# Designing a minibinder against ribosomal protein bS20

The target was bS20, a small ribosomal subunit protein from Candidatus Doudnabacteria. The site lay along a helical face rich in arginine, lysine and aliphatic side chains, and included a nearby loop and helix.

Target sequence: MPNTKSAIKAARQNLKRRVANLKTLDGVRKTAKQVRKFAASGDKTEALKALSAAFAALDKAAKKNVIHRNNASRHKSRLTKLVDKTK

Starting 91-residue binder: WRIDIIKSILIDLIEMIKDFLDDDDDFFDKEIMKIFISILELYLEFSGSKSDIFIEVIKKFLKKAKKNKNDKKLIKKLEKLEKKATKLLNY

Predicted complex (target, then binder):
């Protein structure tokens, strides 16, 4: 258990970074899920809109160093192929 | 932030990790592992013991990391964390 004001302050700051990182990852997860959802239902128009949002989320996560650029590029390619296969 | 608020936020973060691990998408890399491990370590430090979801998430995390043949050093670190958490729950 932290026992000083300094230790509590450090834990608070660490937690803010952790929350921001997980929120960024959650944005990637949610937007990618929308792409897969619309592609599976055959709605290419909405899949293309969701793809644009997923690209923005992946770029943001890579810029913040939450994921590696290679990870972002791999997922962009994977999602694009999925949408291209739709209808 | 008070300690009970910190614990509540940490539980919310563990739930988000669970959601990430439950997805079939293969986002799993070294940087994501580091983020998840740091949150789990912080939870153990502040909370101490009795969260079934904490153990569930560690076991899911470890299973997925081994399946994906992720960084062996981080997998060993996660195994040590699972042992610590299991010890505390059985206490």
């Amino acid at each position: 258990m932290p026992n000083t004001k300094s230790a509590i302050k450090a834990a608070r700051q660490n937690l803010k970074r952790r929350v921001a990182n997980l929120k960024t990852l959650d944005g990637v997860r949610k937007t990618a899920k929308q792409v897969r959802k619309f592609a599976a239902s055959g709605d290419k128009t909405e899949a293309l809109k969701a793809l644009s949002a997923a690209f923005a989320a992946l770029d943001k996560a890579a810029k913040k160093n939450v994921i590696h650029r290679n990870n972002a590029s791999r997922h962009k390619s994977r999602l694009t192929k999925l949408v291209d296969k739709t209808k | 932030w008070r300690i009970d608020i910190i614990k509540s936020i940490l539980i919310d973060l563990i739930e988000m990790i669970k959601d990430f691990l439950d997805d079939d998408d293969d986002f799993f890399d070294k940087e994501i592992m580091k983020i998840f491990i740091s949150i789990l370590e912080l939870y153990l430090e502040f909370s101490g013991s009795k969260s079934d979801i904490f153990i569930e998430v560690i076991k899911k995390f470890l299973k997925k990391a081994k399946k994906n043949k992720n960084d062996k050093k981080l997998i060993k670190k996660l195994e040590k964390l699972e042992k610590k958490a299991t010890k505390l729950l059985n206490y």

All structures and binding outcomes here were computed, and none was measured. Each trial modified the incumbent, the best design so far, and was compared with it.

## Trial 1: D23L, F36A, S38P

In the binder's first helix, D23 formed salt bridges with target R29 and K33. In its second, F36 packed against target L22 and S38 hydrogen-bonded to R18. Predicted affinity after these substitutions turned out lower, with no reliable bound structure. Lost charge pairing, lost bulk or a helix-breaking proline could each have been responsible.

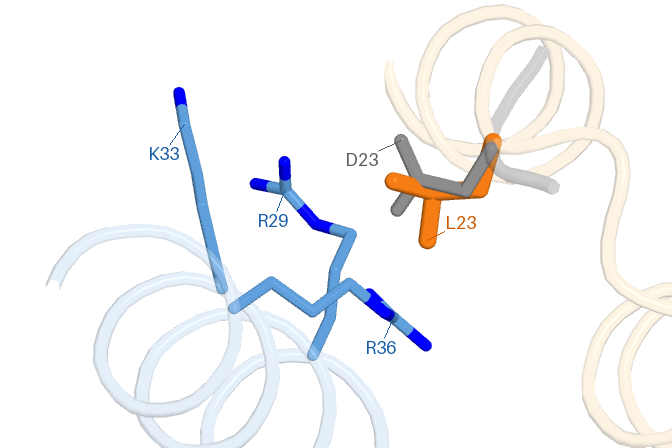
D23L near target R29, K33 and R36, with the old side chain gray, the new one orange and target residues blue. Only one of the repeated predictions is pictured each time, with dashes for its possible hydrogen bonds; the text counts only contacts that most of the models share.

## Trial 2: I6K, D25T, I32T

Binder I6 touched target L15, loop residue D25 paired with R36 and hydrogen-bonded to H75, and I32 rested on L25 and I67. The substitutions rendered the binder less potent in the prediction, leaving its placement uncertain. Making greasy positions polar and removing an acid were both plausible costs.

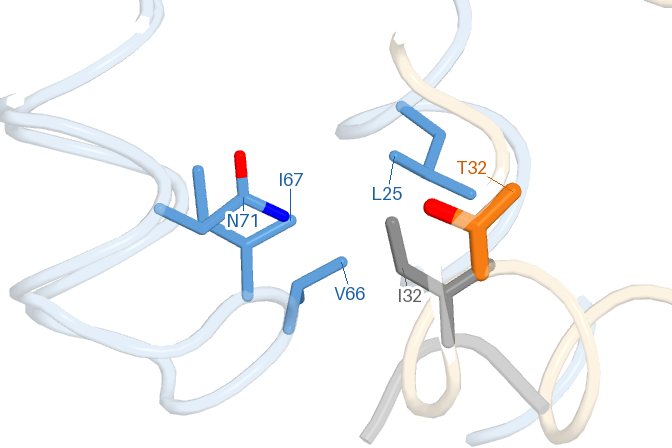
I32T beside target L25, V66, I67 and N71.

## Trial 3: D25R

This time the binder's D25, partner of target R36 and H75, changed by itself. Taken alone, the variant was predicted to bind less tightly than the incumbent. No dependable complex emerged, probably because arginine replaced attraction to R36 with repulsion.

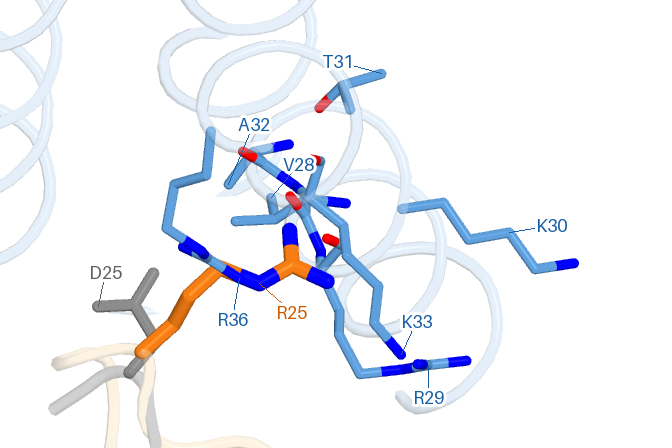
D25R overlaid on the earlier pose, near target R29, K33 and R36.

## Trial 4: F27H

Binder F27, in the loop between the first two helices, nestled against target V28, L58, N71 and H75, with a backbone hydrogen bond to N71. With F27H, the binder was expected to bind less avidly, and it could not be placed with confidence. Histidine was probably too polar for this partly greasy pocket.

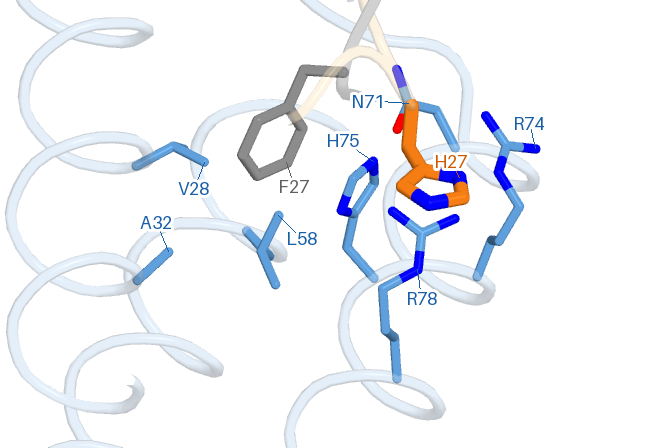
F27H overlaid on the earlier pose, among target V28, L58, N71 and H75.

## Trial 5: L13V

Binder L13 reached from the first helix to target V19 and L22. Versus the incumbent, L13V bound worse in the model, with no trustworthy pose. Valine is shorter and less comfortable in helices, and either could have mattered.

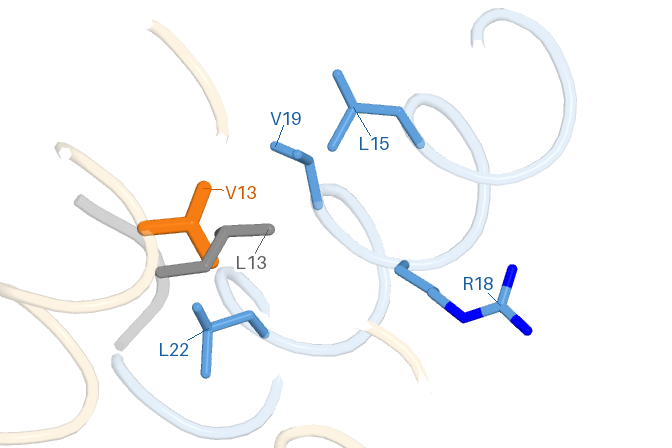
L13V facing target L15, R18, V19 and L22.

## Trial 6: F20I, D26E, F27Y

Binder F20 lay against target L25 and R29, D26 made a backbone hydrogen bond to H75, and F27 occupied its pocket. The triple mutant was expected to bind less avidly than the incumbent. Its docking was unresolved. Tyrosine's hydroxyl might have suited the pocket poorly, but it was not tested separately.

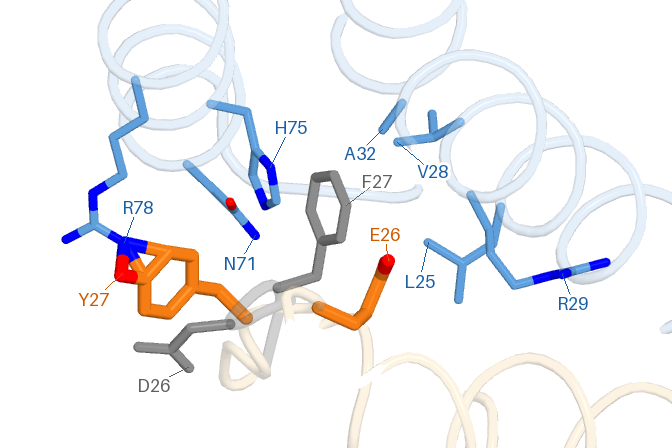
F27Y and D26E near target V28, N71, H75 and R78.

## Trial 7: L42Y

Binder L42, in the second helix, only grazed target L15. Predicted affinity following L42Y turned out higher. Y42 packed against target R18 and binder I35 picked up L25, although the F27 backbone bond to N71 and the I32 contact with I67 disappeared. The larger ring probably reached surface that leucine had missed. This variant became the incumbent.

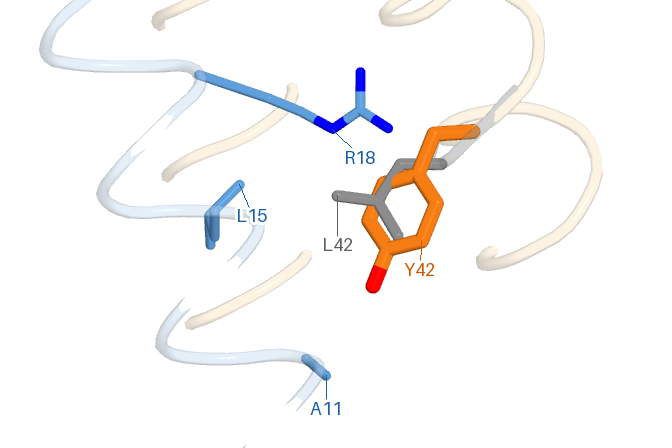
L42Y beside target A11, L15 and R18.

## Trial 8: W1S, D29T, I39V

Binder W1 had started out against target R12, L15 and K16, D29 hydrogen-bonded to N71, and I39 packed on R18 and L22. These substitutions rendered the binder far less potent in the prediction, and no convincing complex formed. Reduced packing and a changed hydrogen-bonding group were possible causes that could not be separated.

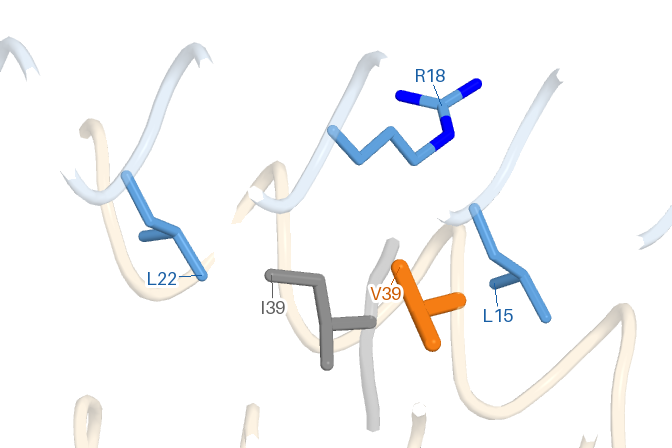
I39V facing target L15, R18 and L22.

## Trial 9: D19K, F27L

Binder D19 brushed target R29, while F27 now contacted L25, V28, L58, I67 and H75. Taken together, the pair was predicted to bind more tightly than the incumbent.

K19 packed along target R29, and L27 kept V28 and H75 while restoring the backbone bond to N71. Binder D24 gained a salt bridge to R36, I32 regained I67, and F36 reached L25, though E31 left H68. A smaller, still nonpolar residue at 27 may have let the loop settle, but neither substitution was isolated. Both were carried forward.

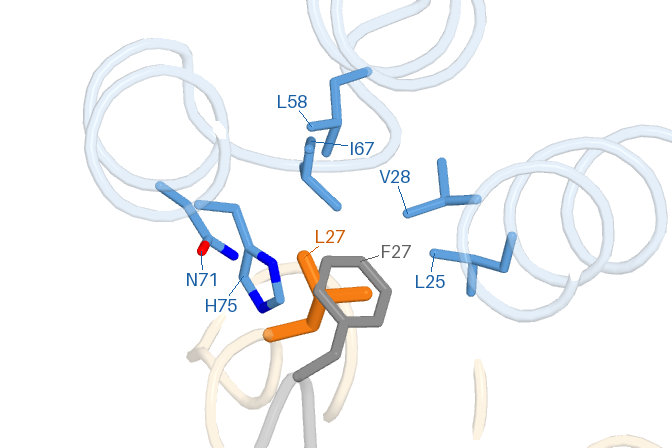
F27L among target L25, V28, L58, I67, N71 and H75.

## Trial 10: D24E, E31S, I35D

Binder D24 paired with target R36. In the second helix, E31 skimmed target V66 and I35 packed against it. With these substitutions, the binder was expected to bind far more avidly.

E24 kept R36 and added a hydrogen bond to H75, and S31 bonded to the backbone of N65. D35 formed a salt bridge with R18 and a hydrogen bond with N21. Binder F46 also gained I8, while I9 left L15 and Y42 stopped packing on R18. Better matching of the target's polar groups probably outweighed the lost packing, though the credit was shared. All three entered the incumbent.

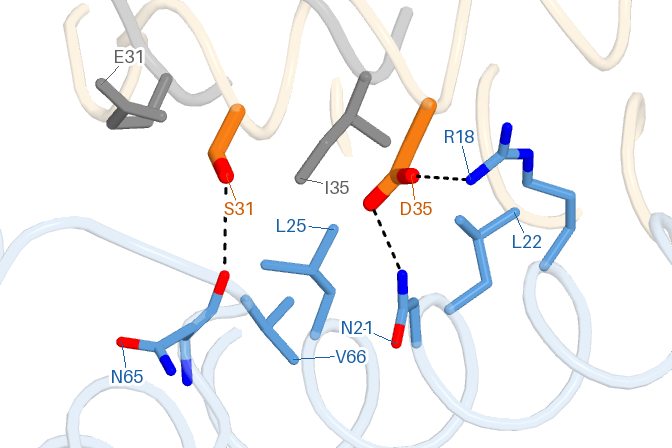
I35D and E31S near target R18, N21, N65 and V66.

## Trial 11: F20M, I32T, F61V

Binder F20 touched target L25, I32 sat on L25 and I67, and F61, in the third helix, had no lasting target contact. Versus the incumbent, the variant bound worse in the model. M20 spread across L22, L25 and D26, but T32 hardly engaged its neighbors and binder F36 lost L25. V61 stayed off the interface. Weaker packing around L25 was one plausible cause.

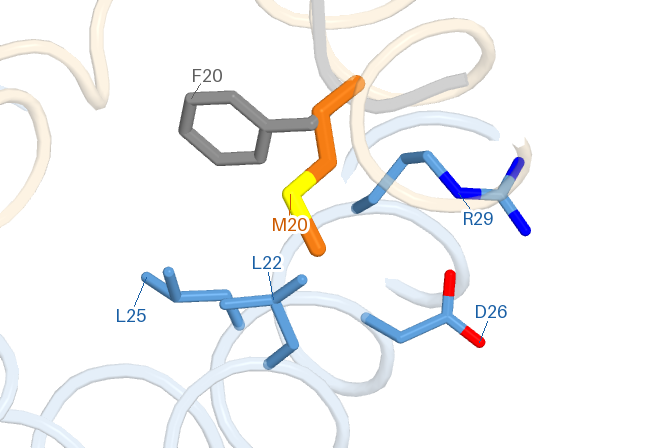
F20M near target L22, L25, D26 and R29.

## Trial 12: F20M, I39V

Binder F20 rested on target L25, and I39 spanned R18 and L22. The double mutant was expected to bind less avidly than the incumbent. M20 touched L25 and R29, whereas V39 kept only R18, and binder D29 lost its bond to the H68 backbone. Valine may have been too short to cover L22.

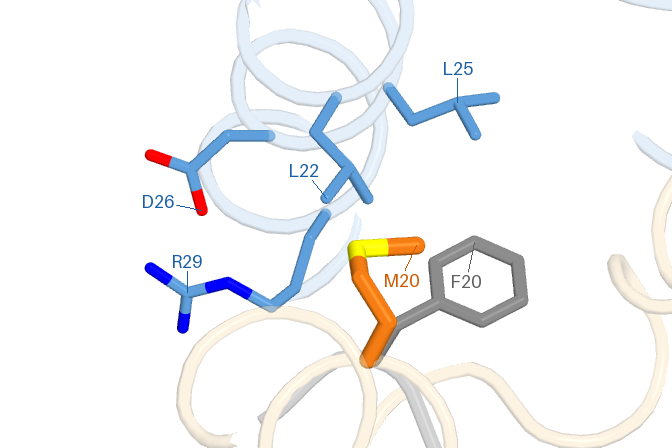
F20M beside target L22, L25, D26 and R29.

## Trial 13: F20M, D26G, G48K

Besides F20 on target L25, this trial changed binder D26, now paired with R78, and G48, a loop residue without a stable target contact. Predicted affinity turned out far lower. M20 contacted L22, L25 and D26, G26 offered just a backbone bond to H75, and K48 found no partner. The E24 bond to H75 and D35 bond to N21 also vanished. Losing the acid and loosening the loop could have contributed.

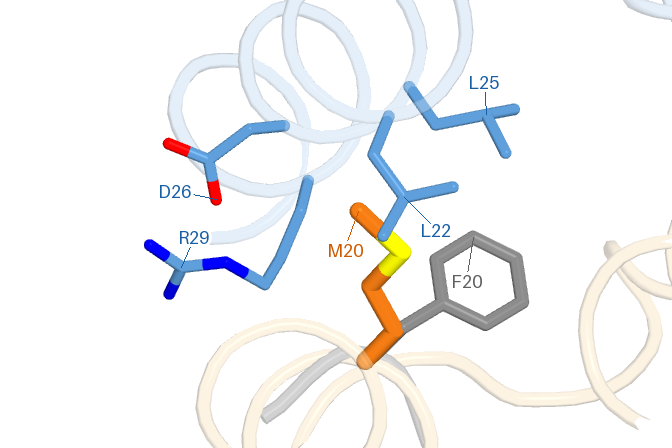
F20M with target L22, L25, D26 and R29.

## Trial 14: I6E

Binder I6 now made only glancing contact with target I8 and L15. I6E rendered the binder far less potent in the prediction. E6 packed against L15, while farther away binder L13 lost R18, and D23 and E24 lost their bonds to R36, which paired with D25 instead. A charge beside leucine may have shifted the binder, but the local contacts did not explain so large a drop.

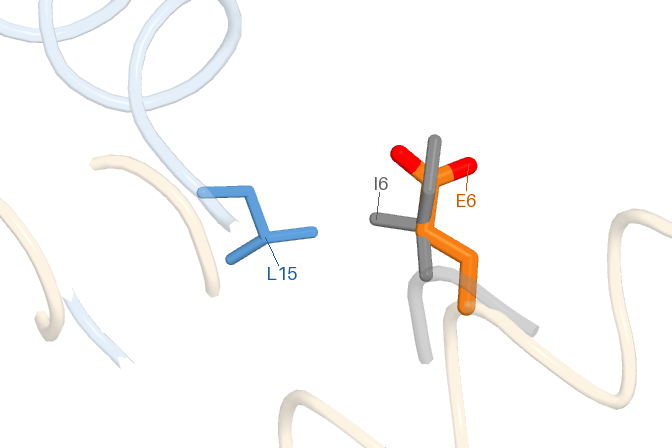
I6E beside target L15, with the earlier binder overlaid on the new pose.

## Trial 15: F20M, D25R

Binder F20 packed on target L25, while D25 no longer had a consistent partner. The variant was predicted to bind far less tightly than the incumbent, and no reliable pose resulted. As in trial 3, arginine may have been repelled by the basic surface, though F20M clouded the interpretation.

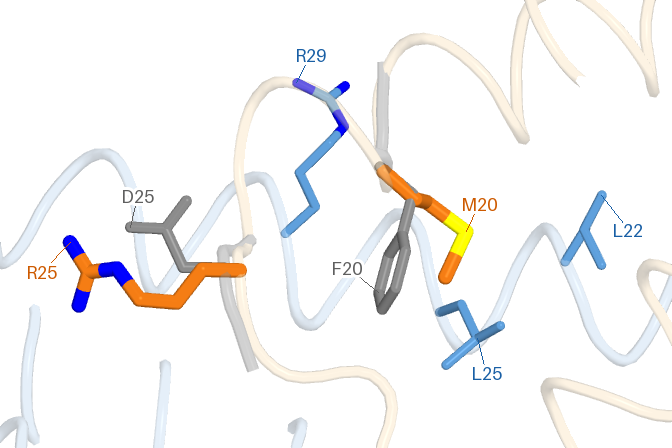
F20M and D25R overlaid on the earlier pose, with target L22, L25 and R29.

## Trial 16: F20M, F36M

Both binder phenylalanines touched target L25, and F36 also covered L22. With two methionines, the binder was expected to bind far less avidly. M20 ranged over L22, L25, D26 and R29, but M36 merely brushed L22. Flexible chains probably covered these leucines less well than the rings had.

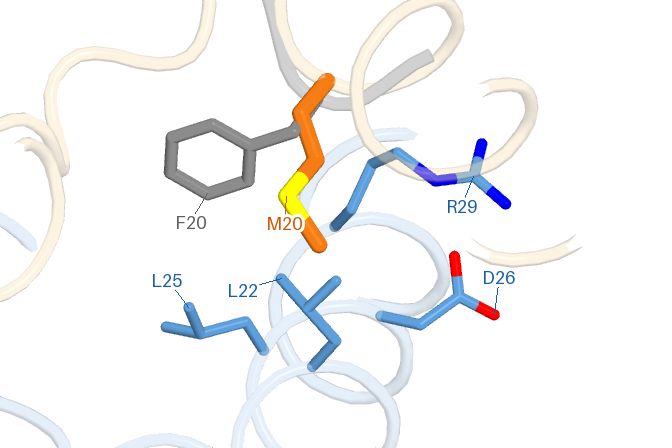
F20M facing target L22, L25, D26 and R29.

## Trial 17: L13V, F20M

Binder L13 contacted target R18, V19 and L22, with F20 on L25. Versus the incumbent, this pair bound far worse in the model. V13 retained only L22, consistent with the reach problem suggested by trial 5. M20 again spread widely, but it was never tested alone, so its own effect remained unknown.

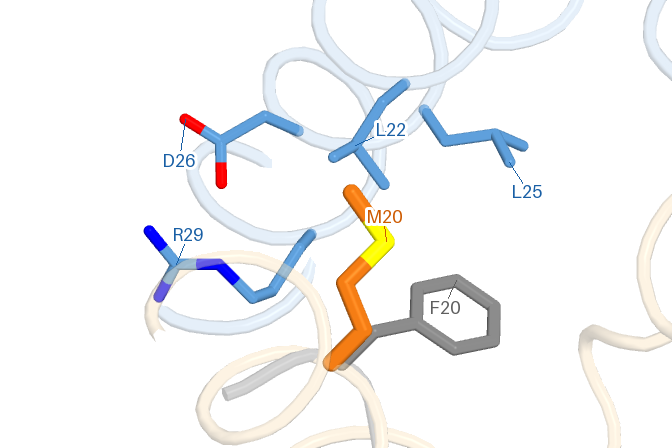
F20M alongside target L22, L25, D26 and R29.

## Trial 18: E24D, F46I

Binder E24 linked target R36 and H75, while F46, in the second helix, covered P2, I8 and A11. The mutant was expected to bind far less avidly than the incumbent. D24 scarcely reached R36, I46 made no persistent contact, and binder D23 lost its packing on K33. Shorter side chains probably weakened both ends of the interface.

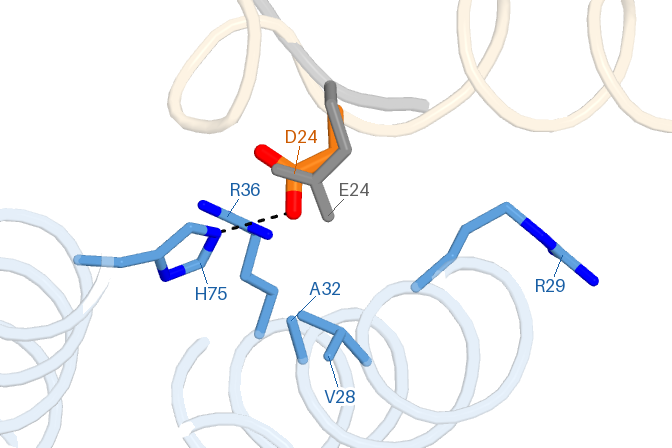
E24D near target R29, R36 and H75.

## What the target wants from a binder

The best design came from trial 10 and carried D19K, D24E, F27L, E31S, I35D and L42Y. It was predicted to bind far better than the start, with a confidently modelled interface.

Final sequence: WRIDIIKSILIDLIEMIKKFLDDEDDLFDKSIMKDFISILEYYLEFSGSKSDIFIEVIKKFLKKAKKNKNDKKLIKKLEKLEKKATKLLNY

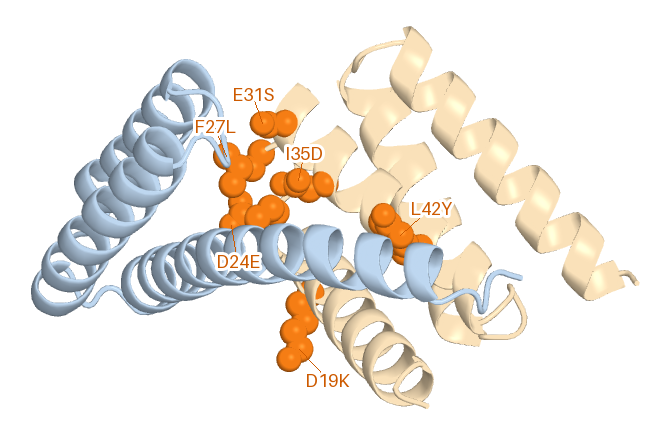
The final complex, with the target pale blue, the binder pale orange and side chains that differ from the start as orange spheres.

The predictions favored a nonpolar center, with binder L13, M16, F20, I32, F36 and I39 covering the patch around target L22 and L25. Large rings extended it: Y42 finished against target A11, N14 and L15, and F46 against P2, I8 and A11. In the loop, leucine at 27 sat against target N71 and H75.

Around that center, the models favored acids facing the target's basic residues: binder D23 with R29 and K33, E24 with R36, D26 with R78, and D35 with R18. Binder D29, S31 and S38 supplied hydrogen bonds to target N71, N65 and R18, respectively.

The clearest changes to avoid, each unfavorable alone in the predictions, were glutamate at binder position 6, valine at 13, arginine at 25 and histidine at 27. Evidence against methionine at 20 or 36, threonine at 32, valine at 39 and isoleucine at 46 came only from combinations.